User: The target is SsrA-binding protein.

Target sequence: METKTLATNKRAGLRYEFLDKFEAGIELRGSEVKSLRQSKVDLSDSFVRIDNGEAFIHNLHISPYKQASYENVSPLRIRKILLHKQEIIKLFAKMKQKSLTIIPLSLYFNQTGRVKLNLALAKGRRLYDQREKIKKKEFLARMQKIGVNKRM

Starting minibinder: DDESREQMMAAFRKMKKEIPDGMGALAAMLFNEFLDKNPEARKNPQDPKNLEAALAYVLEQLAKQ

Here is the predicted structure of the unmutated complex.
Amino acid sequence: METKTLATNKRAGLRYEFLDKFEAGIELRGSEVKSLRQSKVDLSDSFVRIDNGEAFIHNLHISPYKQASYENVSPLRIRKILLHKQEIIKLFAKMKQKSLTIIPLSLYFNQTGRVKLNLALAKGRRLYDQREKIKKKEFLARMQKIGVNKRM
Amino acid sequence: DDESREQMMAAFRKMKKEIPDGMGALAAMLFNEFLDKNPEARKNPQDPKNLEAALAYVLEQLAKQ
């Protein structure tokens, strides 16, 4: 079987400094795997949390498989990330020390037909500080305009 | 549950219009953190006051990086 990339986070390298990259599995339902074979997935706003010693991916959108059973699966359900417990412990410690996040870089079928994620332990780049300050300034100005207009 | 997650994602997509392109994952994480700290906002994430507060929080955190 051939490796097949299903989705990538195309702009991540421009926005994040990657401290570490690693492969992980993902716990999926059969209907979700069928949707993935049609590349019906979006990981643009996805992130990984570690809760109670387990890792979960949030905001991963997998479209419903149209010919699935009557059992419905939410496109945005929270999904468990398959990592060894020692890896999760190490990641959690690093995240607590340095305010890091885990983001998906890509999602793919590996050579054995299993779904894998390429994940990154990442820090936001300082280049966005100026853009964020401009956006905050514009946002606050817009909100004051709305409030003043209502009083008038 | 599934309905609650849909409401949160709809709220995030509204807020995301004000976020620099390509920072969606970090912004989403910070939005989730905001909702963890503000249970009332989690109940009604699309309310304009809650969206304004969430955006202010997210932008403030991004500026600290």
């Amino acid at each position: 079987m051939e490796t097949k990339t299903l989705a990538t986070n195309k702009r991540a390298g421009l926005r994040y400094e990657f401290l570490d990259k690693f492969e992980a599995g993902i716990e999926l339902r059969g209907s979700e795997v069928k949707s993935l074979r049609q590349s019906k997935v979006d990981l643009s706003d996805s992130f990984v949390r570690i809760d109670n010693g387990e890792a979960f991916i949030h905001n991963l959108h997998i479209s419903p498989y149209k010919q699935a059973s009557y059992e419905n699966v939410s496109p945005l359900r929270i999904r468990k990330i398959l990592l060894h417990k020692q890896e999760i412990i190490k990641l959690f410690a690093k995240m607590k020390q340095k305010s890091l996040t885990i983001i998906p870089l890509s999602l793919y079928f590996n050579q054995t037909g299993r779904v894998k994620l390429n994940l990154a332990l990442a820090k936001g780049r300082r280049l966005y500080d100026q853009r964020e300050k401009i956006k905050k300034k514009e946002f606050l100005a817009r909100m004051q305009k709305i409030g003043v207009n209502k009083r008038m | 549950d599934d309905e609650s997650r849909e409401q949160m994602m709809a709220a995030f997509r509204k807020m995301k219009k004000e976020i620099p392109d390509g920072m969606g994952a970090l912004a989403a994480m910070l939005f989730n953190e905001f909702l963890d700290k503000n249970p009332e906002a989690r109940k009604n994430p699309q309310d304009p006051k809650n969206l304004e507060a969430a955006l202010a929080y997210v932008l403030e955190q991004l500026a600290k990086q």

All structures and shifts in binding discussed here are computed predictions, unconfirmed by measurement.

The first trial changes the binder's leucine 26 to tyrosine. Leu26, in helix 2, makes a backbone hydrogen bond to target Tyr16. What happens?

Reply: The modelled interaction stays about as strong. Tyr26 keeps the bond and rests against target Tyr16 and Thr101, while the pose shifts and binder Met23 also meets Tyr16. The added contacts bring no clear gain, so leucine stays.

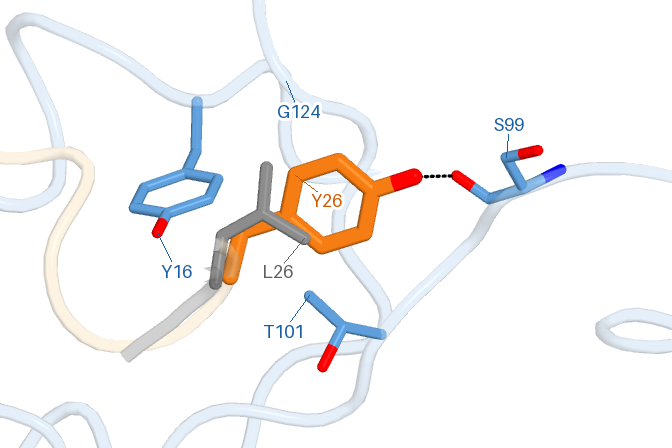
Leucine 26 to tyrosine near target Tyr16 and Thr101, with the old side chain gray, the new one orange and target residues blue. Dashes in these pictures mark polar contacts in a single prediction; the discussion ignores those that don't recur across predictions.

User: What about glutamate 6 to leucine, alanine 28 to isoleucine and leucine 59 to alanine? Glu6 touches target Leu76, Ala28 touches Phe47, and Leu59 grazes Lys136.

Reply: Together they are predicted to diminish binding sharply, leaving no reliable pose. Isoleucine may crowd target Phe47, but the three effects cannot be separated.

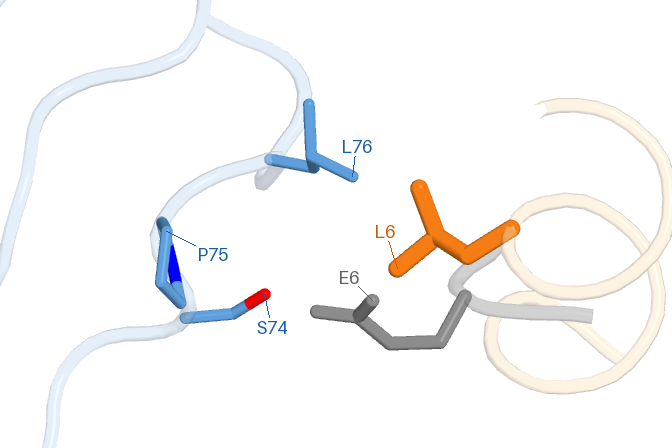
Glutamate 6 to leucine, overlaid on the earlier pose near target Leu76.

User: Next come isoleucine 19 to phenylalanine, alanine 25 to proline and asparagine 32 to glutamate. Ile19 has no lasting contact, Ala25 skims target Tyr16, Asp45, Ser46, Phe47 and Ile103, and Asn32 lies against Phe47.

Reply: This variant is far less likely to bind, by the model. No dependable complex emerges to show why, though a new charge beside target Phe47 could be costly.

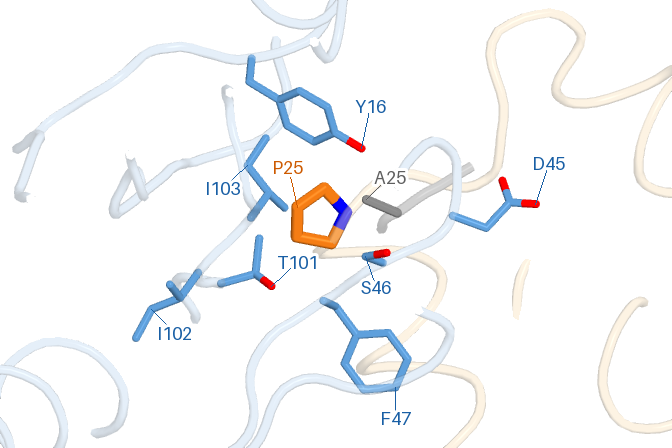
Alanine 25 to proline, overlaid on the earlier pose near target Asp45 and Ile103.

User: And methionine 29 to histidine? Met29, in helix 2, sits against target Phe47 and Thr101.

Reply: The modelled interaction gets much weaker, and the binder's placement becomes uncertain. In this setting, a rigid polar ring may fit less well than flexible, greasy methionine.

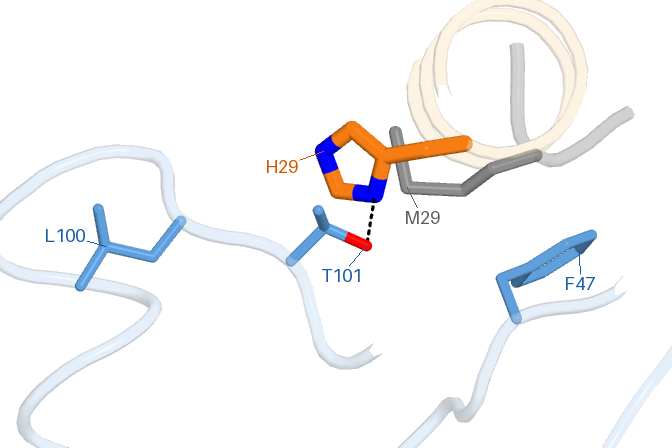
Methionine 29 to histidine beside target Phe47 and Thr101.

User: The binder's terminal residue has no regular partner on the target. What does glutamine 65 to tryptophan do?

Reply: It is predicted to leave binding about the same. Trp65 reaches target Ser99, Leu100 and Thr101, and binder Arg5 gains target Arg77. Pinning down a loose tail may cost what the contacts provide, and the change is not kept.

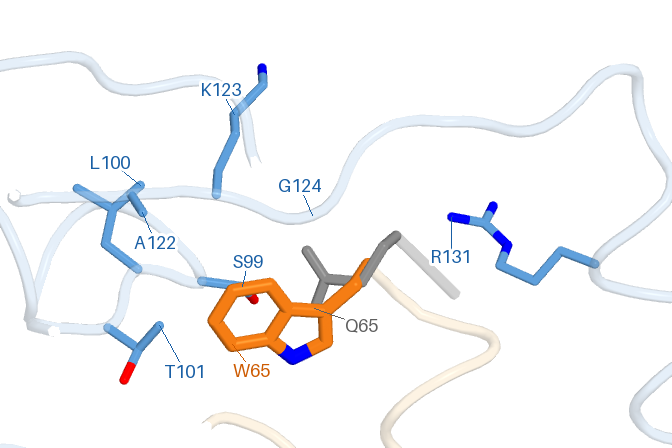
Glutamine 65 to tryptophan near target Ser99, Leu100 and Thr101.

User: How about isoleucine 19 to glutamate, proline 20 to glutamine and alanine 25 to glutamine? In the loop, Ile19 lacks a steady contact and Pro20 brushes target Glu132 and Lys135, while Ala25 skims the patch around Ile103.

Reply: By the model, binding becomes far less likely, with no trustworthy pose. The loop may loosen, or glutamine may be too long for position 25.

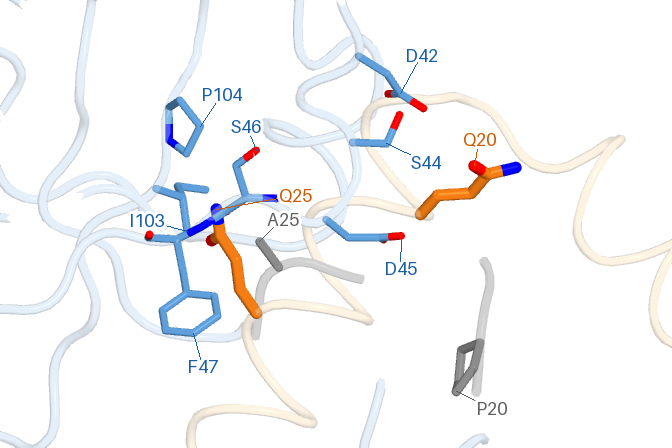
Alanine 25 and proline 20 each to glutamine, overlaid on the earlier pose near target Asp45 and Ile103.

User: The loop's Asp21 makes a backbone hydrogen bond to target Arg15. What follows from aspartate 21 to glutamine?

Reply: The design is about as likely to bind, by the model. The pose shifts but the bond survives, plausibly because a backbone bond depends little on the side chain. Aspartate remains.

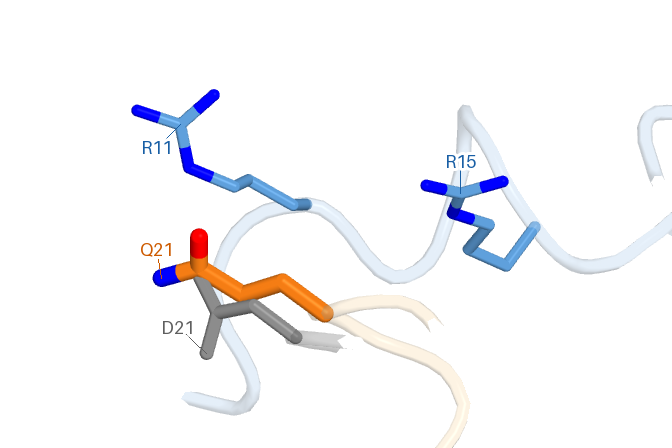
Aspartate 21 to glutamine near target Arg11 and Arg15.

User: And leucine 62 to methionine, at a helix 4 position without consistent target contact?

Reply: It is predicted to diminish binding greatly, and no convincing pose remains. Interface contacts do not explain this; perhaps leucine supports the binder's own fold.

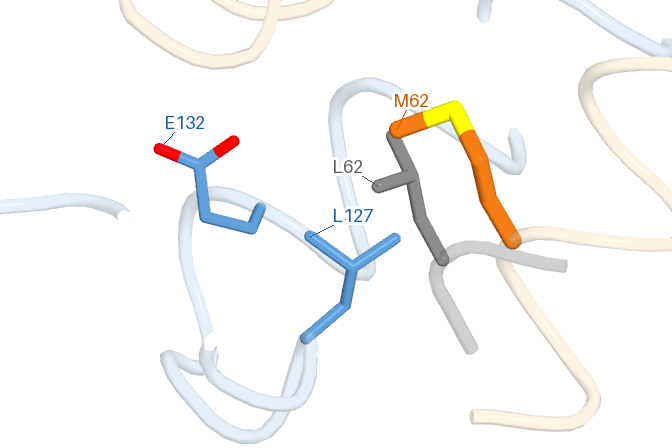
Leucine 62 to methionine, with target Leu127 and Glu132.

User: Consider methionine 9 to glutamate, aspartate 21 to glycine and alanine 25 to proline. Met9 touches target Asn59 and Leu76, Asp21 bonds to Arg15, and Ala25 grazes the Ile103 patch.

Reply: The modelled interaction gets far weaker, without a settled pose. A charge beside target Leu76 or a floppier loop could be responsible, but no single change can be blamed.

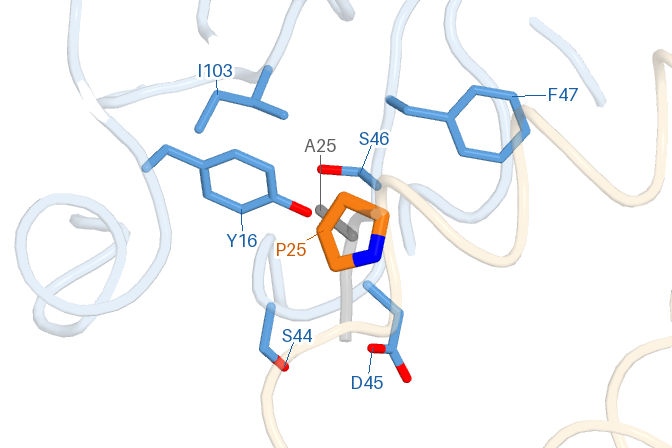
Alanine 25 to proline near target Ser44, Asp45 and Ile103.

User: What of glutamate 18 to glutamine, glycine 24 to lysine and alanine 25 to methionine? Glu18 forms a salt bridge with target Arg142, and the other two lightly touch target Asp45.

Reply: This set is much less likely to bind, by the model, and cannot be placed reliably. Two long side chains may overfill the space that small ones occupied, and glutamine cannot form a salt bridge.

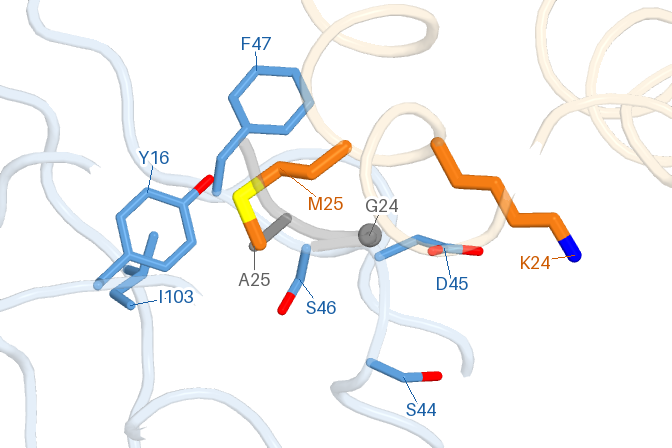
Alanine 25 to methionine and glycine 24 to lysine near target Asp45 and Phe47.

User: Another trial combines alanine 25 to threonine, leucine 26 to asparagine and glutamine 65 to methionine. Ala25 brushes target Tyr16 and its surroundings, Leu26 bonds to Tyr16, and Gln65 has no steady partner.

Reply: The combination is predicted to diminish binding severely. No clear pose appears, possibly because polar groups suit this partly hydrophobic patch poorly. The starting sequence is still the best design so far.

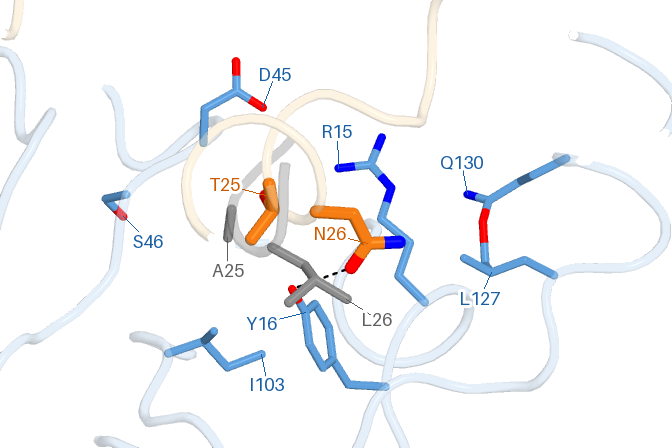
Alanine 25 to threonine and leucine 26 to asparagine near target Tyr16 and Ile103.

User: What about alanine 25 to proline alone, given alanine's glancing contacts around target Asp45 and Ile103?

Reply: The modelled interaction gets stronger, making this the best design so far. Pro25 nestles against target Ser44, Asp45 and Ile103. The pose shifts, bringing binder Pro20 onto target Leu127 and binder Leu26 onto target Thr101. Proline is often tolerated at the start of a helix, and its compact ring probably fills space that alanine leaves open. The earlier losses involving Pro25 thus seem to depend on the accompanying changes.

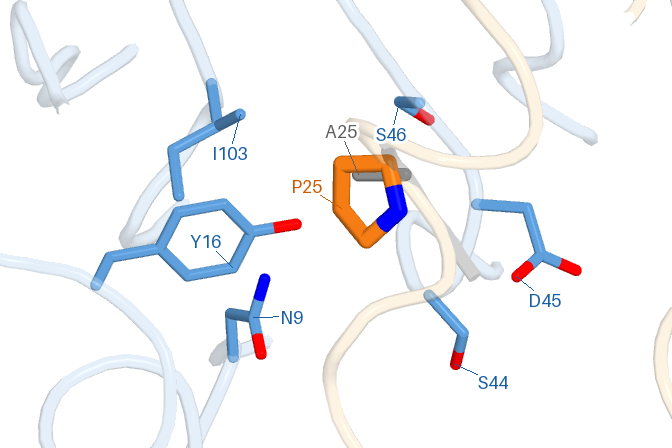
Alanine 25 to proline among target Tyr16, Ser44, Asp45 and Ile103.

User: With Pro25 carried forward, Pro20 rests on target Leu127. How does proline 20 to tryptophan fare?

Reply: Binding is far less likely, by the model, and the pose is unresolved. Tryptophan may be too bulky, or the loop may need proline's stiffness.

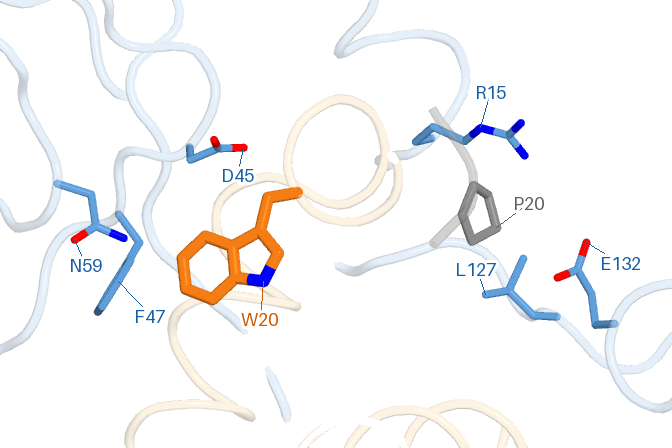
Proline 20 to tryptophan, overlaid on the earlier pose with target Leu127 and Glu132.

User: And glutamate 52 to alanine? In helix 4, Glu52 leans on target Leu140 and Met143.

Reply: The strength of the modelled interaction hardly moves. Ala52 holds only Met143, binder Pro20 gains target Glu132, and binder Arg5 loses target Ile78. The charge at 52 appears dispensable, but the change is not adopted.

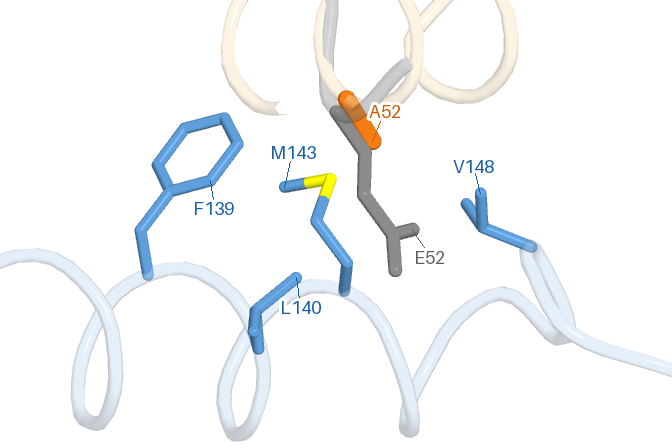
Glutamate 52 to alanine near target Leu140 and Met143.

User: In helix 1, Met9 now touches target Asp45, Asn59 and Leu76. What does methionine 9 to phenylalanine do?

Reply: It is predicted to boost binding and joins Pro25 in the best design so far. Phe9 retains Asn59 and Leu76, and binder Arg13 gains a salt bridge with target Asp45, although the contacts with target Leu127 and between binder Leu26 and target Thr101 lapse. The rigid ring may offer Leu76 a firmer hydrophobic surface.

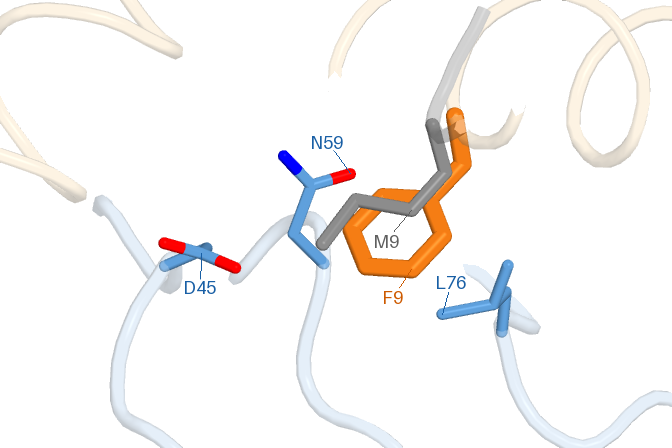
Methionine 9 to phenylalanine near target Asp45, Asn59 and Leu76.

User: What about alanine 56 to lysine, at a helix 4 site with no stable target contact?

Reply: The modelled interaction gets weaker, so alanine stays. Lysine finds no lasting partner either, and the contacts leave the loss unexplained.

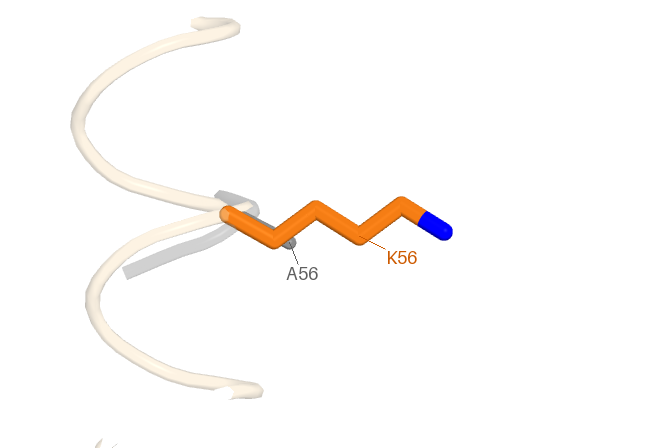
Alanine 56 to lysine, with no target residue close enough to draw.

User: How does methionine 29 to histidine fare with Phe9 and Pro25 present? Met29 still touches target Phe47 and Thr101.

Reply: Again it is predicted to diminish binding steeply, with no credible pose. Losing methionine's pliable fit against Phe47 remains a possible cause.

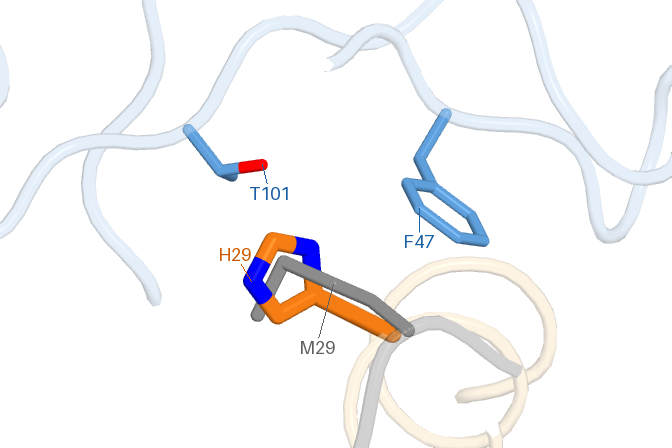
Methionine 29 to histidine near target Phe47 and Thr101.

User: Suppose methionine 29 to histidine comes with phenylalanine 31 to tyrosine and alanine 56 to lysine. Of these, only Met29 steadily touches the target, at Phe47 and Thr101.

Reply: That design is much less likely to bind, by the model, and has no well-defined pose. His29 and Lys56 are each unfavorable alone, so the part Tyr31 plays is unknown.

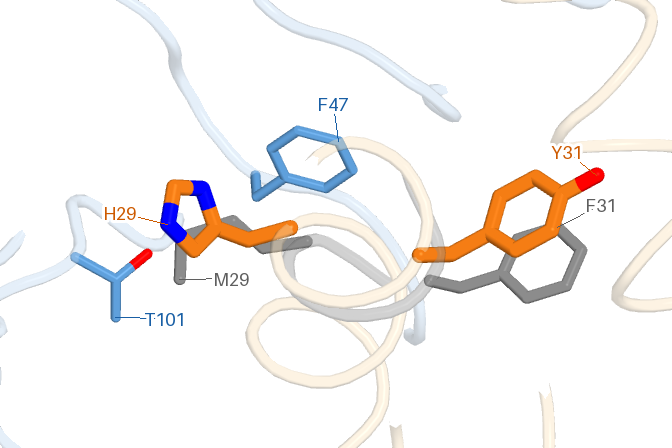
Methionine 29 to histidine and phenylalanine 31 to tyrosine, overlaid on the earlier pose near target Phe47 and Thr101.

User: And arginine 13 to lysine, glutamate 18 to leucine and methionine 29 to histidine? Arg13 pairs with target Asp45, Glu18 now has no steady contact, and Met29 touches target Phe47 and Thr101.

Reply: These changes are predicted to boost binding, and all three are kept. Lys13 preserves the salt bridge, and Leu18 has no regular target partner. His29 lies against Phe47 and Thr101 and hydrogen bonds to Thr101. In the shifted pose, binder Asn32 hydrogen bonds to target Arg49, and binder Pro20 and Leu26 regain target Leu127 and Thr101. Since histidine alone fares badly, Lys13, Leu18 or both may permit a pose that satisfies its polar ring, but no one change earns the credit.

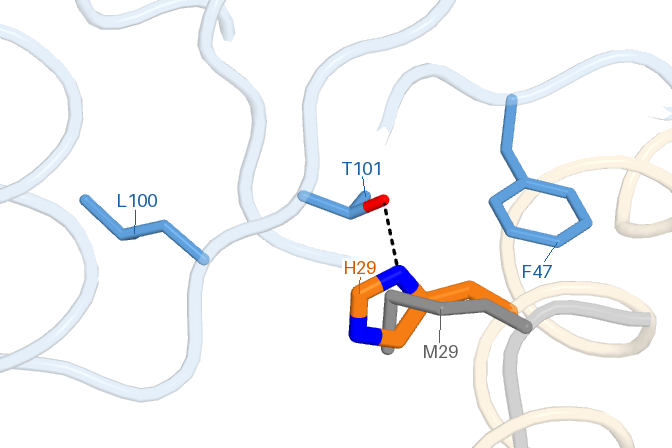
Methionine 29 to histidine beside target Phe47, Leu100 and Thr101.

User: Which design is best overall?

Reply: The one carrying Phe9, Lys13, Leu18, Pro25 and His29, which by the model is far more likely to bind than the start.

Final sequence: DDESREQMFAAFKKMKKLIPDGMGPLAAHLFNEFLDKNPEARKNPQDPKNLEAALAYVLEQLAKQ

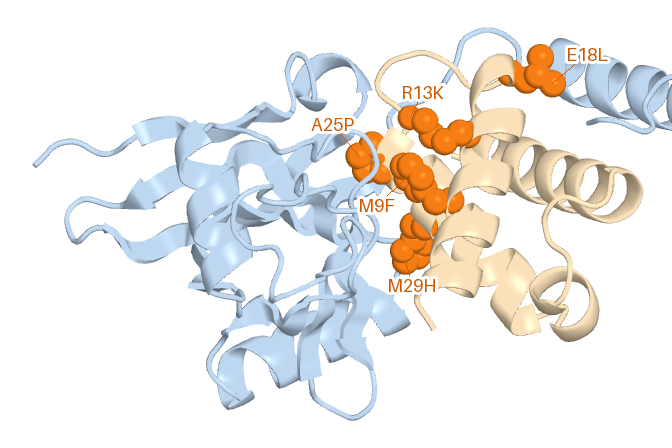
The whole final complex, with the target pale blue, the binder pale orange and side chains that differ from the start as orange spheres.

User: What does this target want from a binder?

Reply: The predictions favor an interface carried by helices 1 and 2 and the loop between them. In helix 1, they favor an aromatic ring at 9 against target Asn59 and Leu76, with positive charges at 13 and 16 facing target Asp45. In helix 2, they favor compact proline at 25 against target Ser44 and Ile103, with binder Ala28, His29 and Asn32 covering target Phe47 and binder Asp36 pairing with target Arg49. Binder positions 21 and 26 make backbone bonds to target Arg15 and Tyr16 and tolerate some variation.

Histidine at 29 is favored only alongside Lys13 and Leu18; otherwise methionine is safer. The predictions argue against tryptophan at 20 and, less certainly, long side chains at 24 and 25. They also disfavor lysine at 56 and methionine at 62, so positions without steady target contact are not automatically free to change.